# Side-chain swaps in a minibinder against a CdiI immunity protein

The starting design is a 74-residue minibinder that lays three strands across a largely helical face of its target, a CdiI immunity protein domain-containing protein from Myxococcota. A binder loop and helix add further contacts. Nothing here is measured: structures and binding effects alike are computational predictions.

Target sequence: MNTRDERLRQFFGGSFHQDWDAEGAASWQDVIKHYAATVPRPLVVGIRNDLEEWLNESANDESQNLPPSFGCDYDPRSDGFTERQWVSQIVAELDRLLQN

Starting design: MEIVGMKLDEWGRRYTLYVFLEDGDDLMALRIRMTEEEFREIARRVGEGNLTPEQIRRLFREFPDIWREIRAVL

Predicted starting complex, target first:
């Protein structure tokens, strides 16, 4: 019943499902740019805030992982990032996109 | 949760239905992957107009797997 968790599950599971990189996305940054171009701005702001809240709640554990229930099939460690580092970069990318 | 809109998105070989939901001040985008065949059929039925929430519900009752996913969050 946690609405934030459901929003994050839709965000990660919809954006980074098991075939996400085989179907046209060249990078995770491309996925984020497309999401921000497709979803109404108020929802993008909401997701950005949800991600920041998650980062704040996990600030004491730099190896904190995203819940498996979010359905994210991208492992940022394959590109040299912890999940916290990657989520932080997602927030930064969304902030850039929302400024323009 | 109430349906307030929808959007069809084709990106590369991804065919995604977005269903926009509202619960008070909270907004959410439910994201449903589909086959190209399902996408083309739904796109044909939707056309270029904006469907009302009731038209959206009526449409997706004809697509039981999609409707099941929508109902799970209503």
């Amino acid at each position: 019943m946690n609405t934030r968790d459901e929003r994050l599950r839709q965000f990660f599971g919809g954006s980074f499902h098991q075939d996400w990189d085989a179907e046209g996305a060249a990078s995770w940054q491309d996925v984020i740019k497309h999401y921000a171009a497709t979803v109404p701005r108020p929802l993008v702001v909401g997701i950005r805030n949800d991600l920041e809240e998650w980062l704040n709640e996990s600030a004491n554990d730099e190896s904190q992982n995203l819940p498996p229930s979010f359905g994210c099939d991208y492992d940022p460690r394959s590109d040299g990032f912890t999940e916290r580092q990657w989520v932080s970069q997602i927030v930064a990318e969304l902030d850039r996109l929302l400024q323009n | 949760m109430e349906i307030v809109g929808m959007k069809l998105d084709e990106w590369g070989r991804r065919y995604t239905l977005y269903v926009f939901l509202e619960d008070g001040d909270d907004l959410m985008a439910l994201r449903i992957r589909m086959t190209e065949e399902e996408f083309r059929e739904i796109a044909r039925r939707v056309g270029e107009g904006n469907l009302t929430p009731e038209q959206i519900r009526r449409l997706f009752r004809e697509f039981p797997d999609i409707w099941r996913e929508i109902r799970a969050v209503l």

Each step alters the parent, the best design so far, and its swaps are discarded unless the variant becomes the new parent. Residues belong to the binder unless marked as the target's.

## Step 1: phenylalanine in place of Trp11, tryptophan in place of Met28

Trp11, on strand 1, rests against target Ala25, Asp30, Val31 and His34. Met28, on strand 3, meets target Glu6 and Arg7. Would this variant be predicted to bind better or worse than the parent?

Result: Far worse. Phe11 keeps only target Val31 and His34, while Trp28 shifts to target Asn2 and Gln10. The smaller ring may cover too little, or the larger fit poorly.

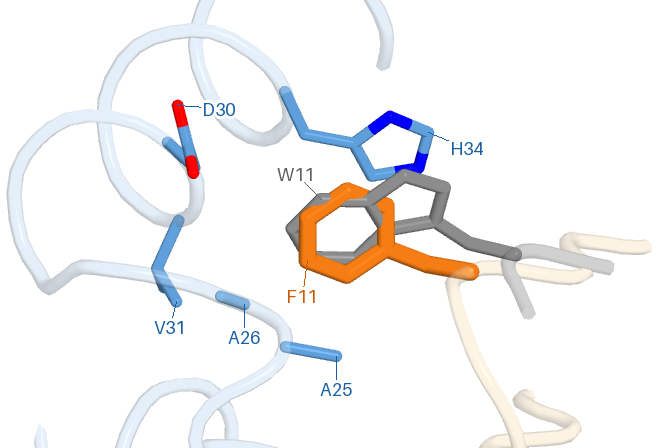
Phenylalanine (new, orange) in place of Trp11 (old, gray), with target residues including Asp30, Val31 and His34 in blue. Dashes in these pictures mark polar contacts in a single prediction; the text goes by what most predictions agree on, which may be fewer bonds.

## Step 2: glutamine in place of Lys7, proline in place of Leu30

Lys7, on strand 1, lies against target Thr38 and hydrogen-bonds to its backbone. Leu30, on strand 3, grazes target Gln10. Should these swaps be avoided?

Result: Yes, predicted binding drops. Pro30 contacts target Gln10, but Gln7 loses the hydrogen bond. Proline, lacking a backbone NH, may also disturb the strand.

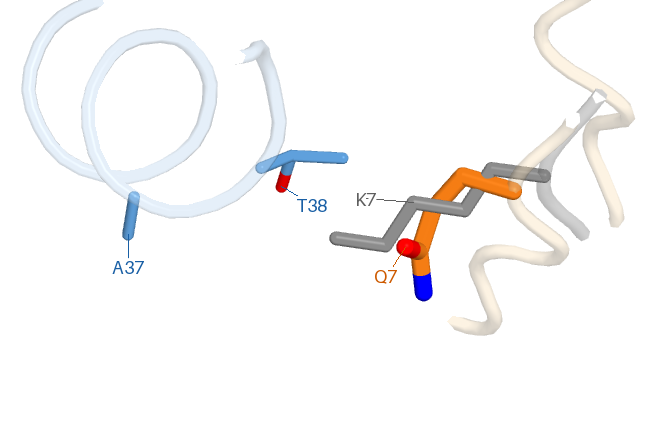
Glutamine in place of Lys7, beside target Ala37 and Thr38.

## Step 3: arginine in place of Glu10, phenylalanine in place of Val73

Glu10, on strand 1, has no lasting target contact. Val73, on helix 3, touches target Glu6. With these swaps, does the modelled binder hold on any differently?

Result: Yes, it holds on better and becomes the parent. Arg10 and Phe73 repeat their predecessors' contact pattern, which leaves the gain unexplained.

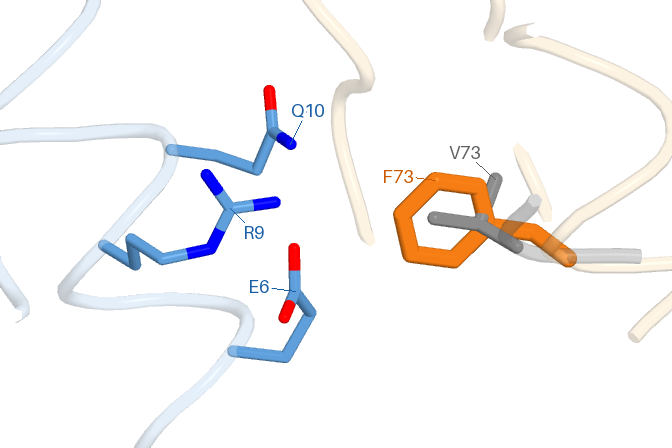
Phenylalanine in place of Val73, near target Glu6, Arg9 and Gln10.

## Step 4: tyrosine in place of Met28

Met28 lies against target Glu6 and Arg7. Would tyrosine be expected to bind better or worse?

Result: Far worse. Tyr28 keeps only target Arg7. A rigid ring probably follows this helix surface less well than flexible methionine.

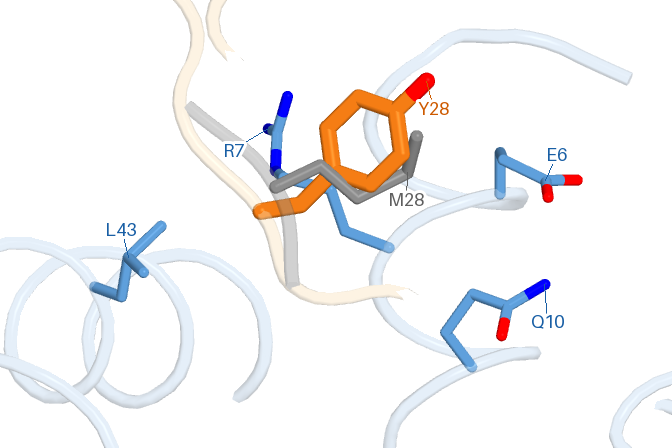
Tyrosine in place of Met28, near target Glu6, Arg7 and Gln10.

## Step 5: isoleucine in place of Trp11, leucine in place of Phe20

Trp11 covers target Asp30, Val31 and His34. Phe20, on strand 2, meets target Pro40 and Leu43. Should this pair be avoided?

Result: Yes, predicted binding drops sharply. The model finds no reliable placement for the binder. Removing both rings may sacrifice too much buried surface.

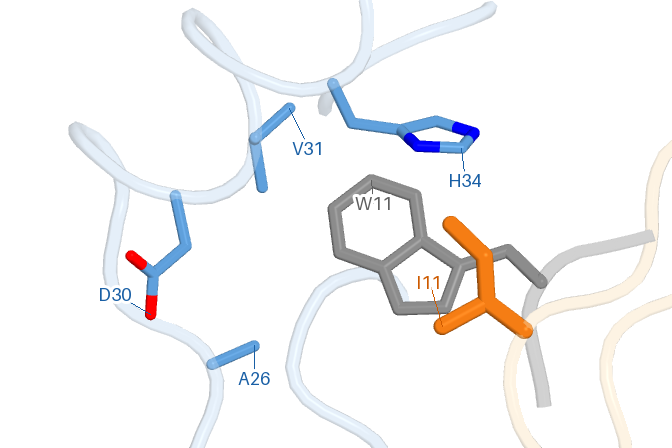
Isoleucine in place of Trp11, near target Asp30, Val31 and His34.

## Step 6: leucine in place of Phe20, lysine in place of Arg31

Phe20 touches target Pro40 and Leu43. Arg31, on strand 3, hydrogen-bonds to target Ser15 and the backbone of target Phe11 and Gly14, and reaches target Tyr35. Does the predicted hold change?

Result: Yes, it weakens greatly. Leu20 keeps only target Pro40, and Lys31 only target Gly14. Lysine preserves the charge but probably cannot reproduce arginine's spread of hydrogen bonds.

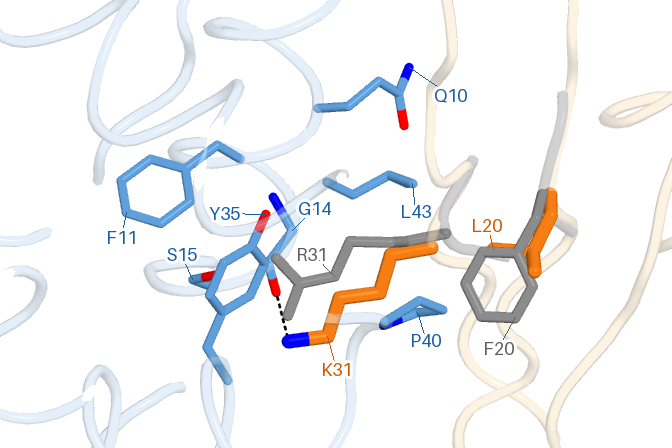
Lysine in place of Arg31 and leucine in place of Phe20, with target Gly14, Ser15, Pro40 and Leu43.

## Step 7: tyrosine in place of Arg13, serine in place of Arg33

In this parent, Arg13, in a loop, only brushes target Glu23, as Arg33, on strand 3, does target His17. Would the variant be predicted to bind better or worse?

Result: Worse. Tyr13 meets target Ala25, Ser33 stays marginal, and Arg31 loses its bond to target Phe11. Removing positive charges near an acidic target loop may contribute.

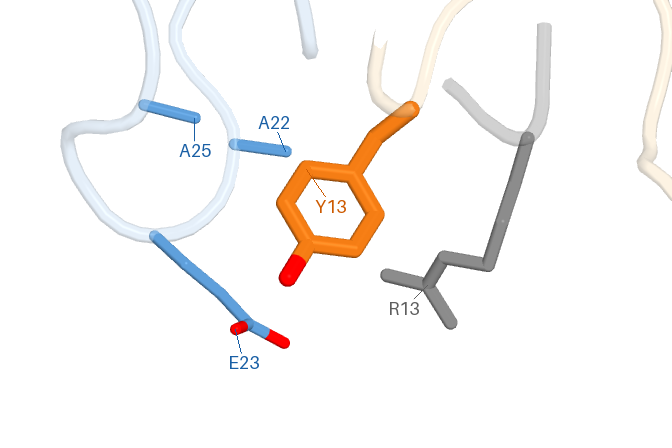
Tyrosine in place of Arg13, near target Glu23 and Ala25.

## Step 8: glutamine in place of Leu30, leucine in place of Arg33

Leu30 now leans on target Gln10, while Arg33 skims target His17. Should these swaps be avoided?

Result: Yes, computed binding falls. Gln30 hydrogen-bonds to target Gln10 and Leu33 settles against target His17, so the contacts do not explain the loss.

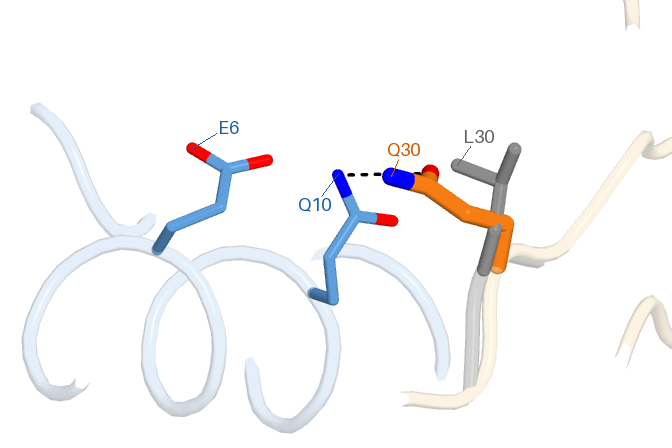
Glutamine in place of Leu30, near target Glu6 and Gln10.

## Step 9: threonine in place of Arg14, tyrosine in place of Leu27

Arg14, on strand 2, touches target His17 and forms a salt bridge with target Glu23. Leu27, on strand 3, meets target Pro42 and Leu43. Does the modelled binder hold on differently?

Result: Yes, it holds on better and becomes the parent. Thr14 hydrogen-bonds to target His17. Tyr27 lies against target Arg7, Leu43 and Gly46, and hydrogen-bonds to target Arg7, Asp50 and the backbone of target Gly46 and Ile47. A ring with a polar tip plausibly suits this mixed site, though either swap could be responsible.

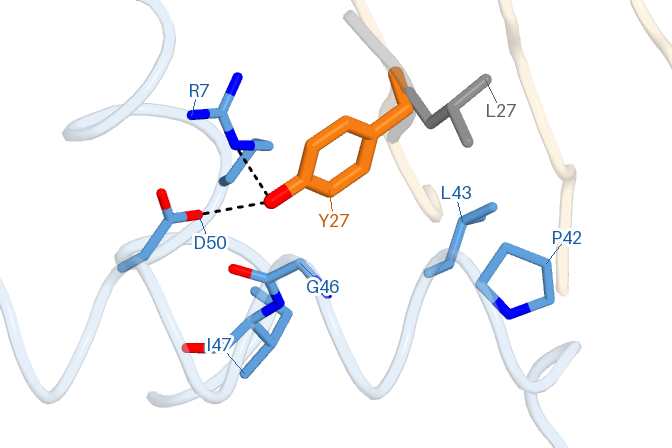
Tyrosine in place of Leu27, among target Arg7, Leu43, Gly46, Ile47 and Asp50.

## Step 10: phenylalanine in place of Asp9, lysine in place of Arg33

Asp9, on strand 1, hydrogen-bonds to target His34, and Arg33 rests on target His17. Would the variant be expected to bind better or worse?

Result: Far worse. Phe9 touches target His34 and Thr38 but cannot replace the hydrogen bond. Lys33 turns to a salt bridge with target Asp19, and Thr14 loses target His17. Disruption around both histidines may be the cost.

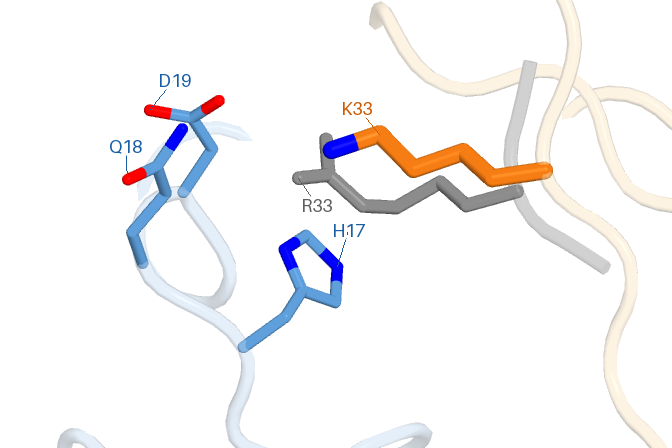
Lysine in place of Arg33, near target His17 and Asp19.

## Step 11: leucine in place of Phe20

Phe20 now spans target Val39, Pro40 and Leu43. Should this swap, made alone, be avoided?

Result: Yes, predicted binding drops. Leu20 reaches only target Pro40, and Tyr27 loses target Arg7. This hydrophobic patch apparently needs the broader ring.

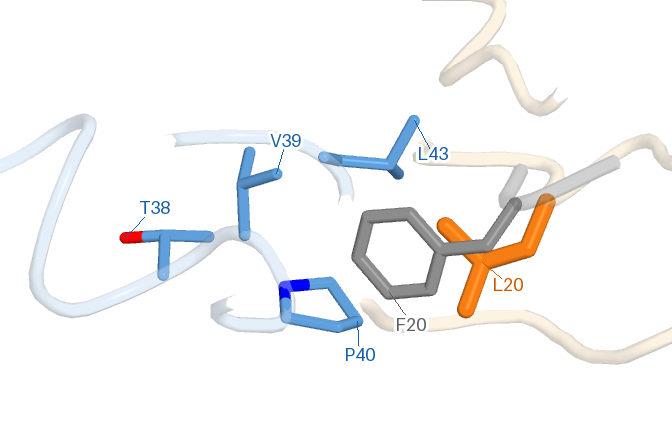
Leucine in place of Phe20, near target Val39, Pro40 and Leu43.

## Step 12: threonine in place of Tyr18

Tyr18, on strand 2, sits against target Thr38 and Val39. With threonine, does the predicted hold change?

Result: Yes, it weakens drastically, and the binder cannot be placed with confidence. Threonine is probably too short to bridge to that helix.

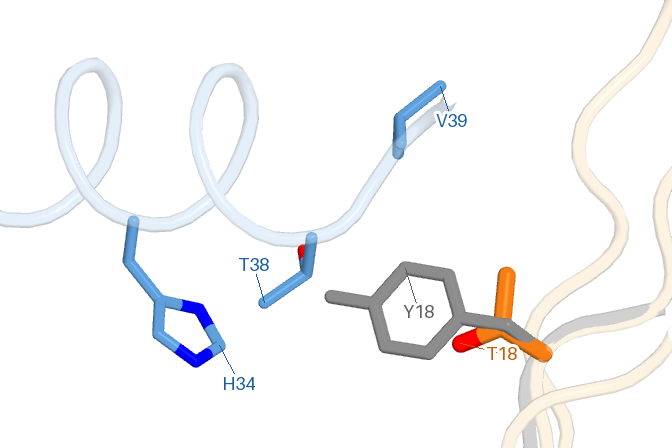
Threonine in place of Tyr18, near target Thr38 and Val39.

## Step 13: glutamate in place of Trp11

Trp11 covers target Asp30, Val31 and His34. Would glutamate be predicted to bind better or worse?

Result: Worse. Glu11 retains only target His34. As with phenylalanine and isoleucine, the likely shortcoming is reduced coverage, here perhaps with repulsion from target Asp30.

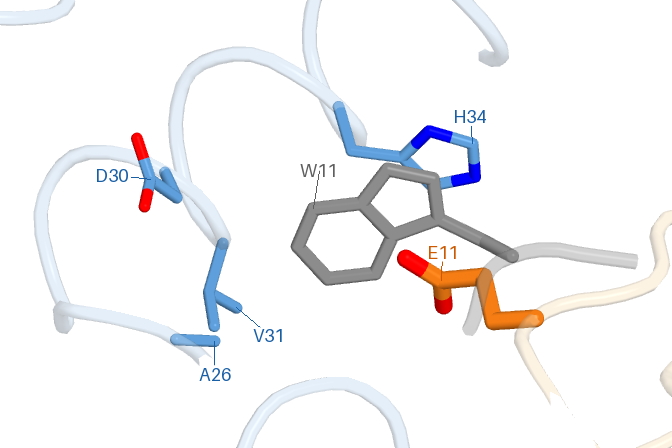
Glutamate in place of Trp11, near target Asp30, Val31 and His34.

## Step 14: glutamine in place of Lys7, valine in place of Tyr27

Lys7 touches target Thr38, while Tyr27 hydrogen-bonds to target Arg7, Gly46, Ile47 and Asp50. Should these swaps be avoided?

Result: Yes, modelled binding declines. Gln7 scarcely reaches target Thr38, and Val27 touches only target Leu43. Losing tyrosine's hydrogen bonds is a plausible cause, though not an isolated one.

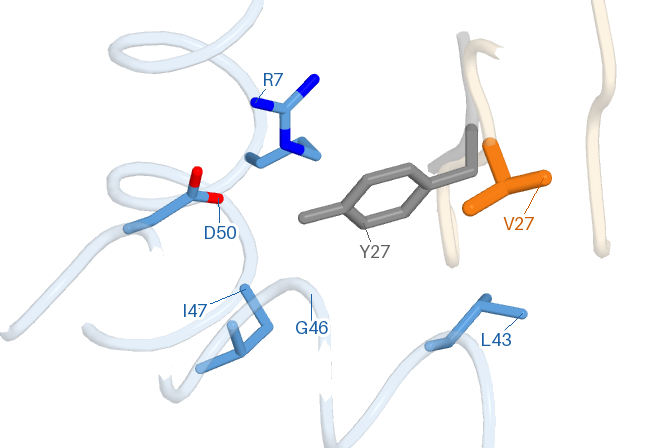
Valine in place of Tyr27, near target Arg7, Leu43 and Asp50.

## Step 15: glutamine in place of Arg31

Arg31 contacts target Gln10, Gly14, Ser15 and Tyr35, hydrogen-bonding to all but the last. Does the modelled binder hold on differently with glutamine?

Result: Yes, it holds on better and becomes the parent. Gln31 gives up target Tyr35 and the bond to target Gly14, but keeps the bonds to target Gln10 and Ser15 and adds one to the backbone of target Gln10. Ala29 gains target Val39. A compact, neutral amide may satisfy this site without the cost of burying a charge.

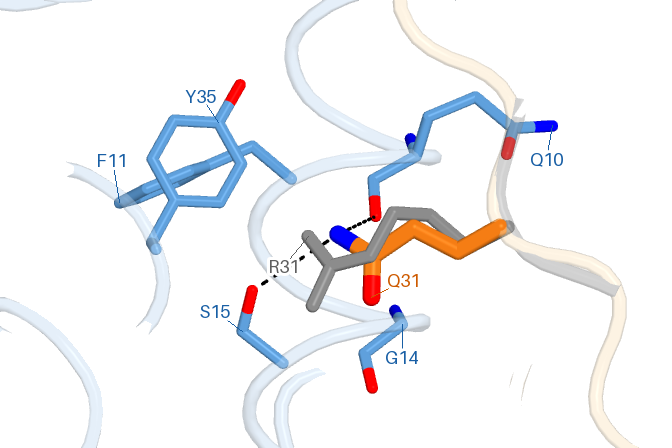
Glutamine in place of Arg31, among target Gln10, Gly14, Ser15 and Tyr35.

## Step 16: glutamate in place of Asp9, methionine in place of Gln31

Asp9 hydrogen-bonds to target His34, and Gln31 to target Gln10 and Ser15. Would the variant be expected to bind better or worse?

Result: Worse. Glu9 keeps its bond, whereas Met31 lies against target Gly14 and Tyr35 without any. That suggests position 31 needs polar groups, although glutamate could also contribute.

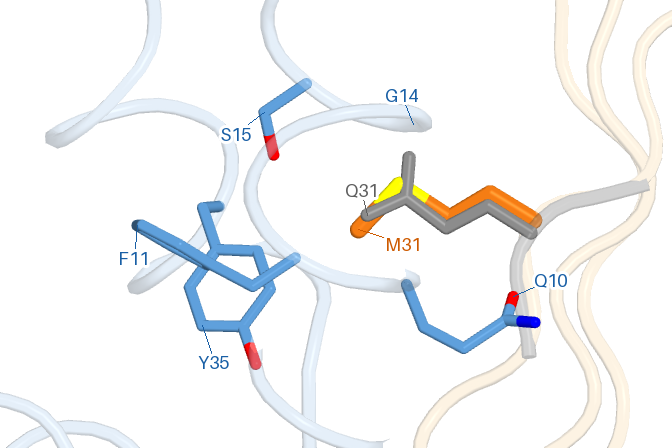
Methionine in place of Gln31, near target Gly14, Ser15 and Tyr35.

## Step 17: glutamate in place of Tyr27, tryptophan in place of Met28

Tyr27 links target Arg7 with the helix carrying target Asp50, and Met28 meets target Glu6 and Arg7. Should this pair be avoided?

Result: Yes, predicted binding falls steeply. Glu27 keeps only target Leu43. Trp28 adds target Asn2 and Gln10, but this wider contact seemingly cannot offset the lost hydrogen bonds and may itself fit poorly.

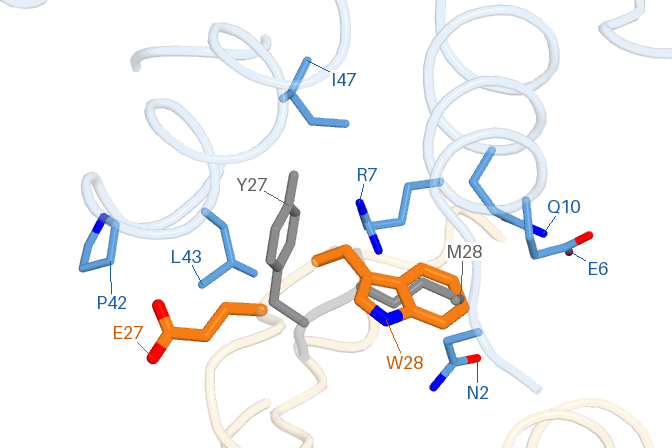
Tryptophan in place of Met28 and glutamate in place of Tyr27, near target Glu6, Arg7 and Leu43.

## Step 18: phenylalanine in place of Met28, alanine in place of Leu30

Met28 rests on target Glu6 and Arg7, and Leu30 on target Gln10. Does the predicted hold change?

Result: Yes, it weakens. Phe28 adds target Asn2 and Gln10, Ala30 hardly reaches target Gln10, and Tyr27 loses target Arg7 and Ile47. The new ring may unsettle its neighbour, though alanine may share responsibility.

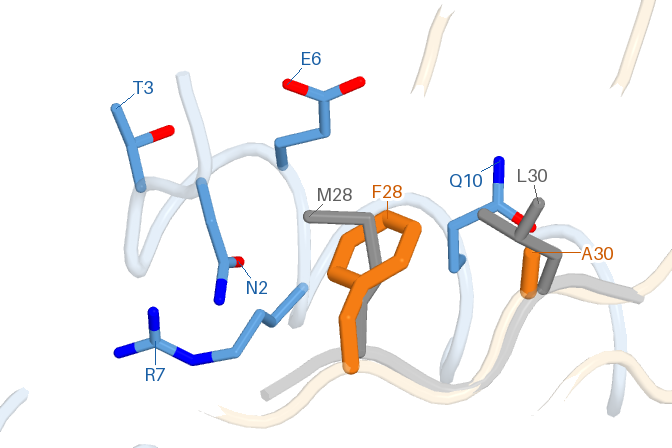
Phenylalanine in place of Met28 and alanine in place of Leu30, near target Glu6, Arg7 and Gln10.

## The final design

The best design comes from step 15 and carries Arg10, Thr14, Tyr27, Gln31 and Phe73. It is predicted to bind far better than the start, with a confidently modelled interface.

Final sequence: MEIVGMKLDRWGRTYTLYVFLEDGDDYMALQIRMTEEEFREIARRVGEGNLTPEQIRRLFREFPDIWREIRAFL

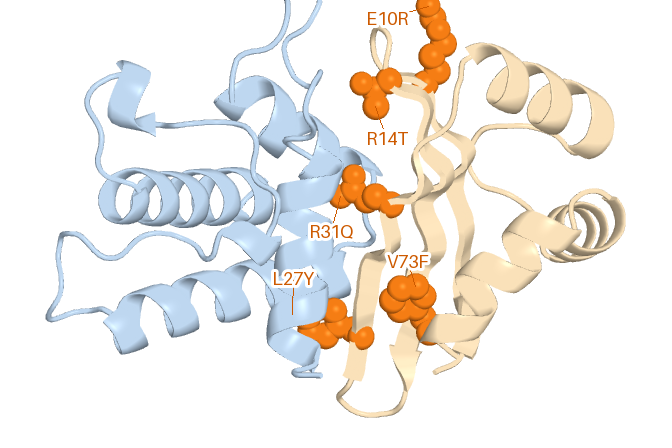
The final complex, with the target pale blue, the binder pale orange and side chains that differ from the start as orange spheres.

## What this target wants

The predictions favor broad aromatic side chains along one edge of the interface: Trp11 over target Val31 and His34, Tyr18 against target Thr38 and Val39, and Phe20 on target Pro40 and Leu43. On strand 3 they favor flexible methionine at 28 and neutral glutamine at 31, hydrogen-bonded to target Gln10 and Ser15.

Support is less direct for residues changed only in pairs: Tyr27 reaching target Arg7 and Asp50, Thr14 and Arg33 at target His17, Asp9 at target His34, Lys7 at target Thr38, and Leu30 at target Gln10.

The predictions argue against smaller side chains at 11, 18 and 20, rings at 28, and replacements at 27 or 31 that give up hydrogen bonding. Touching more target residues does not by itself improve predicted binding.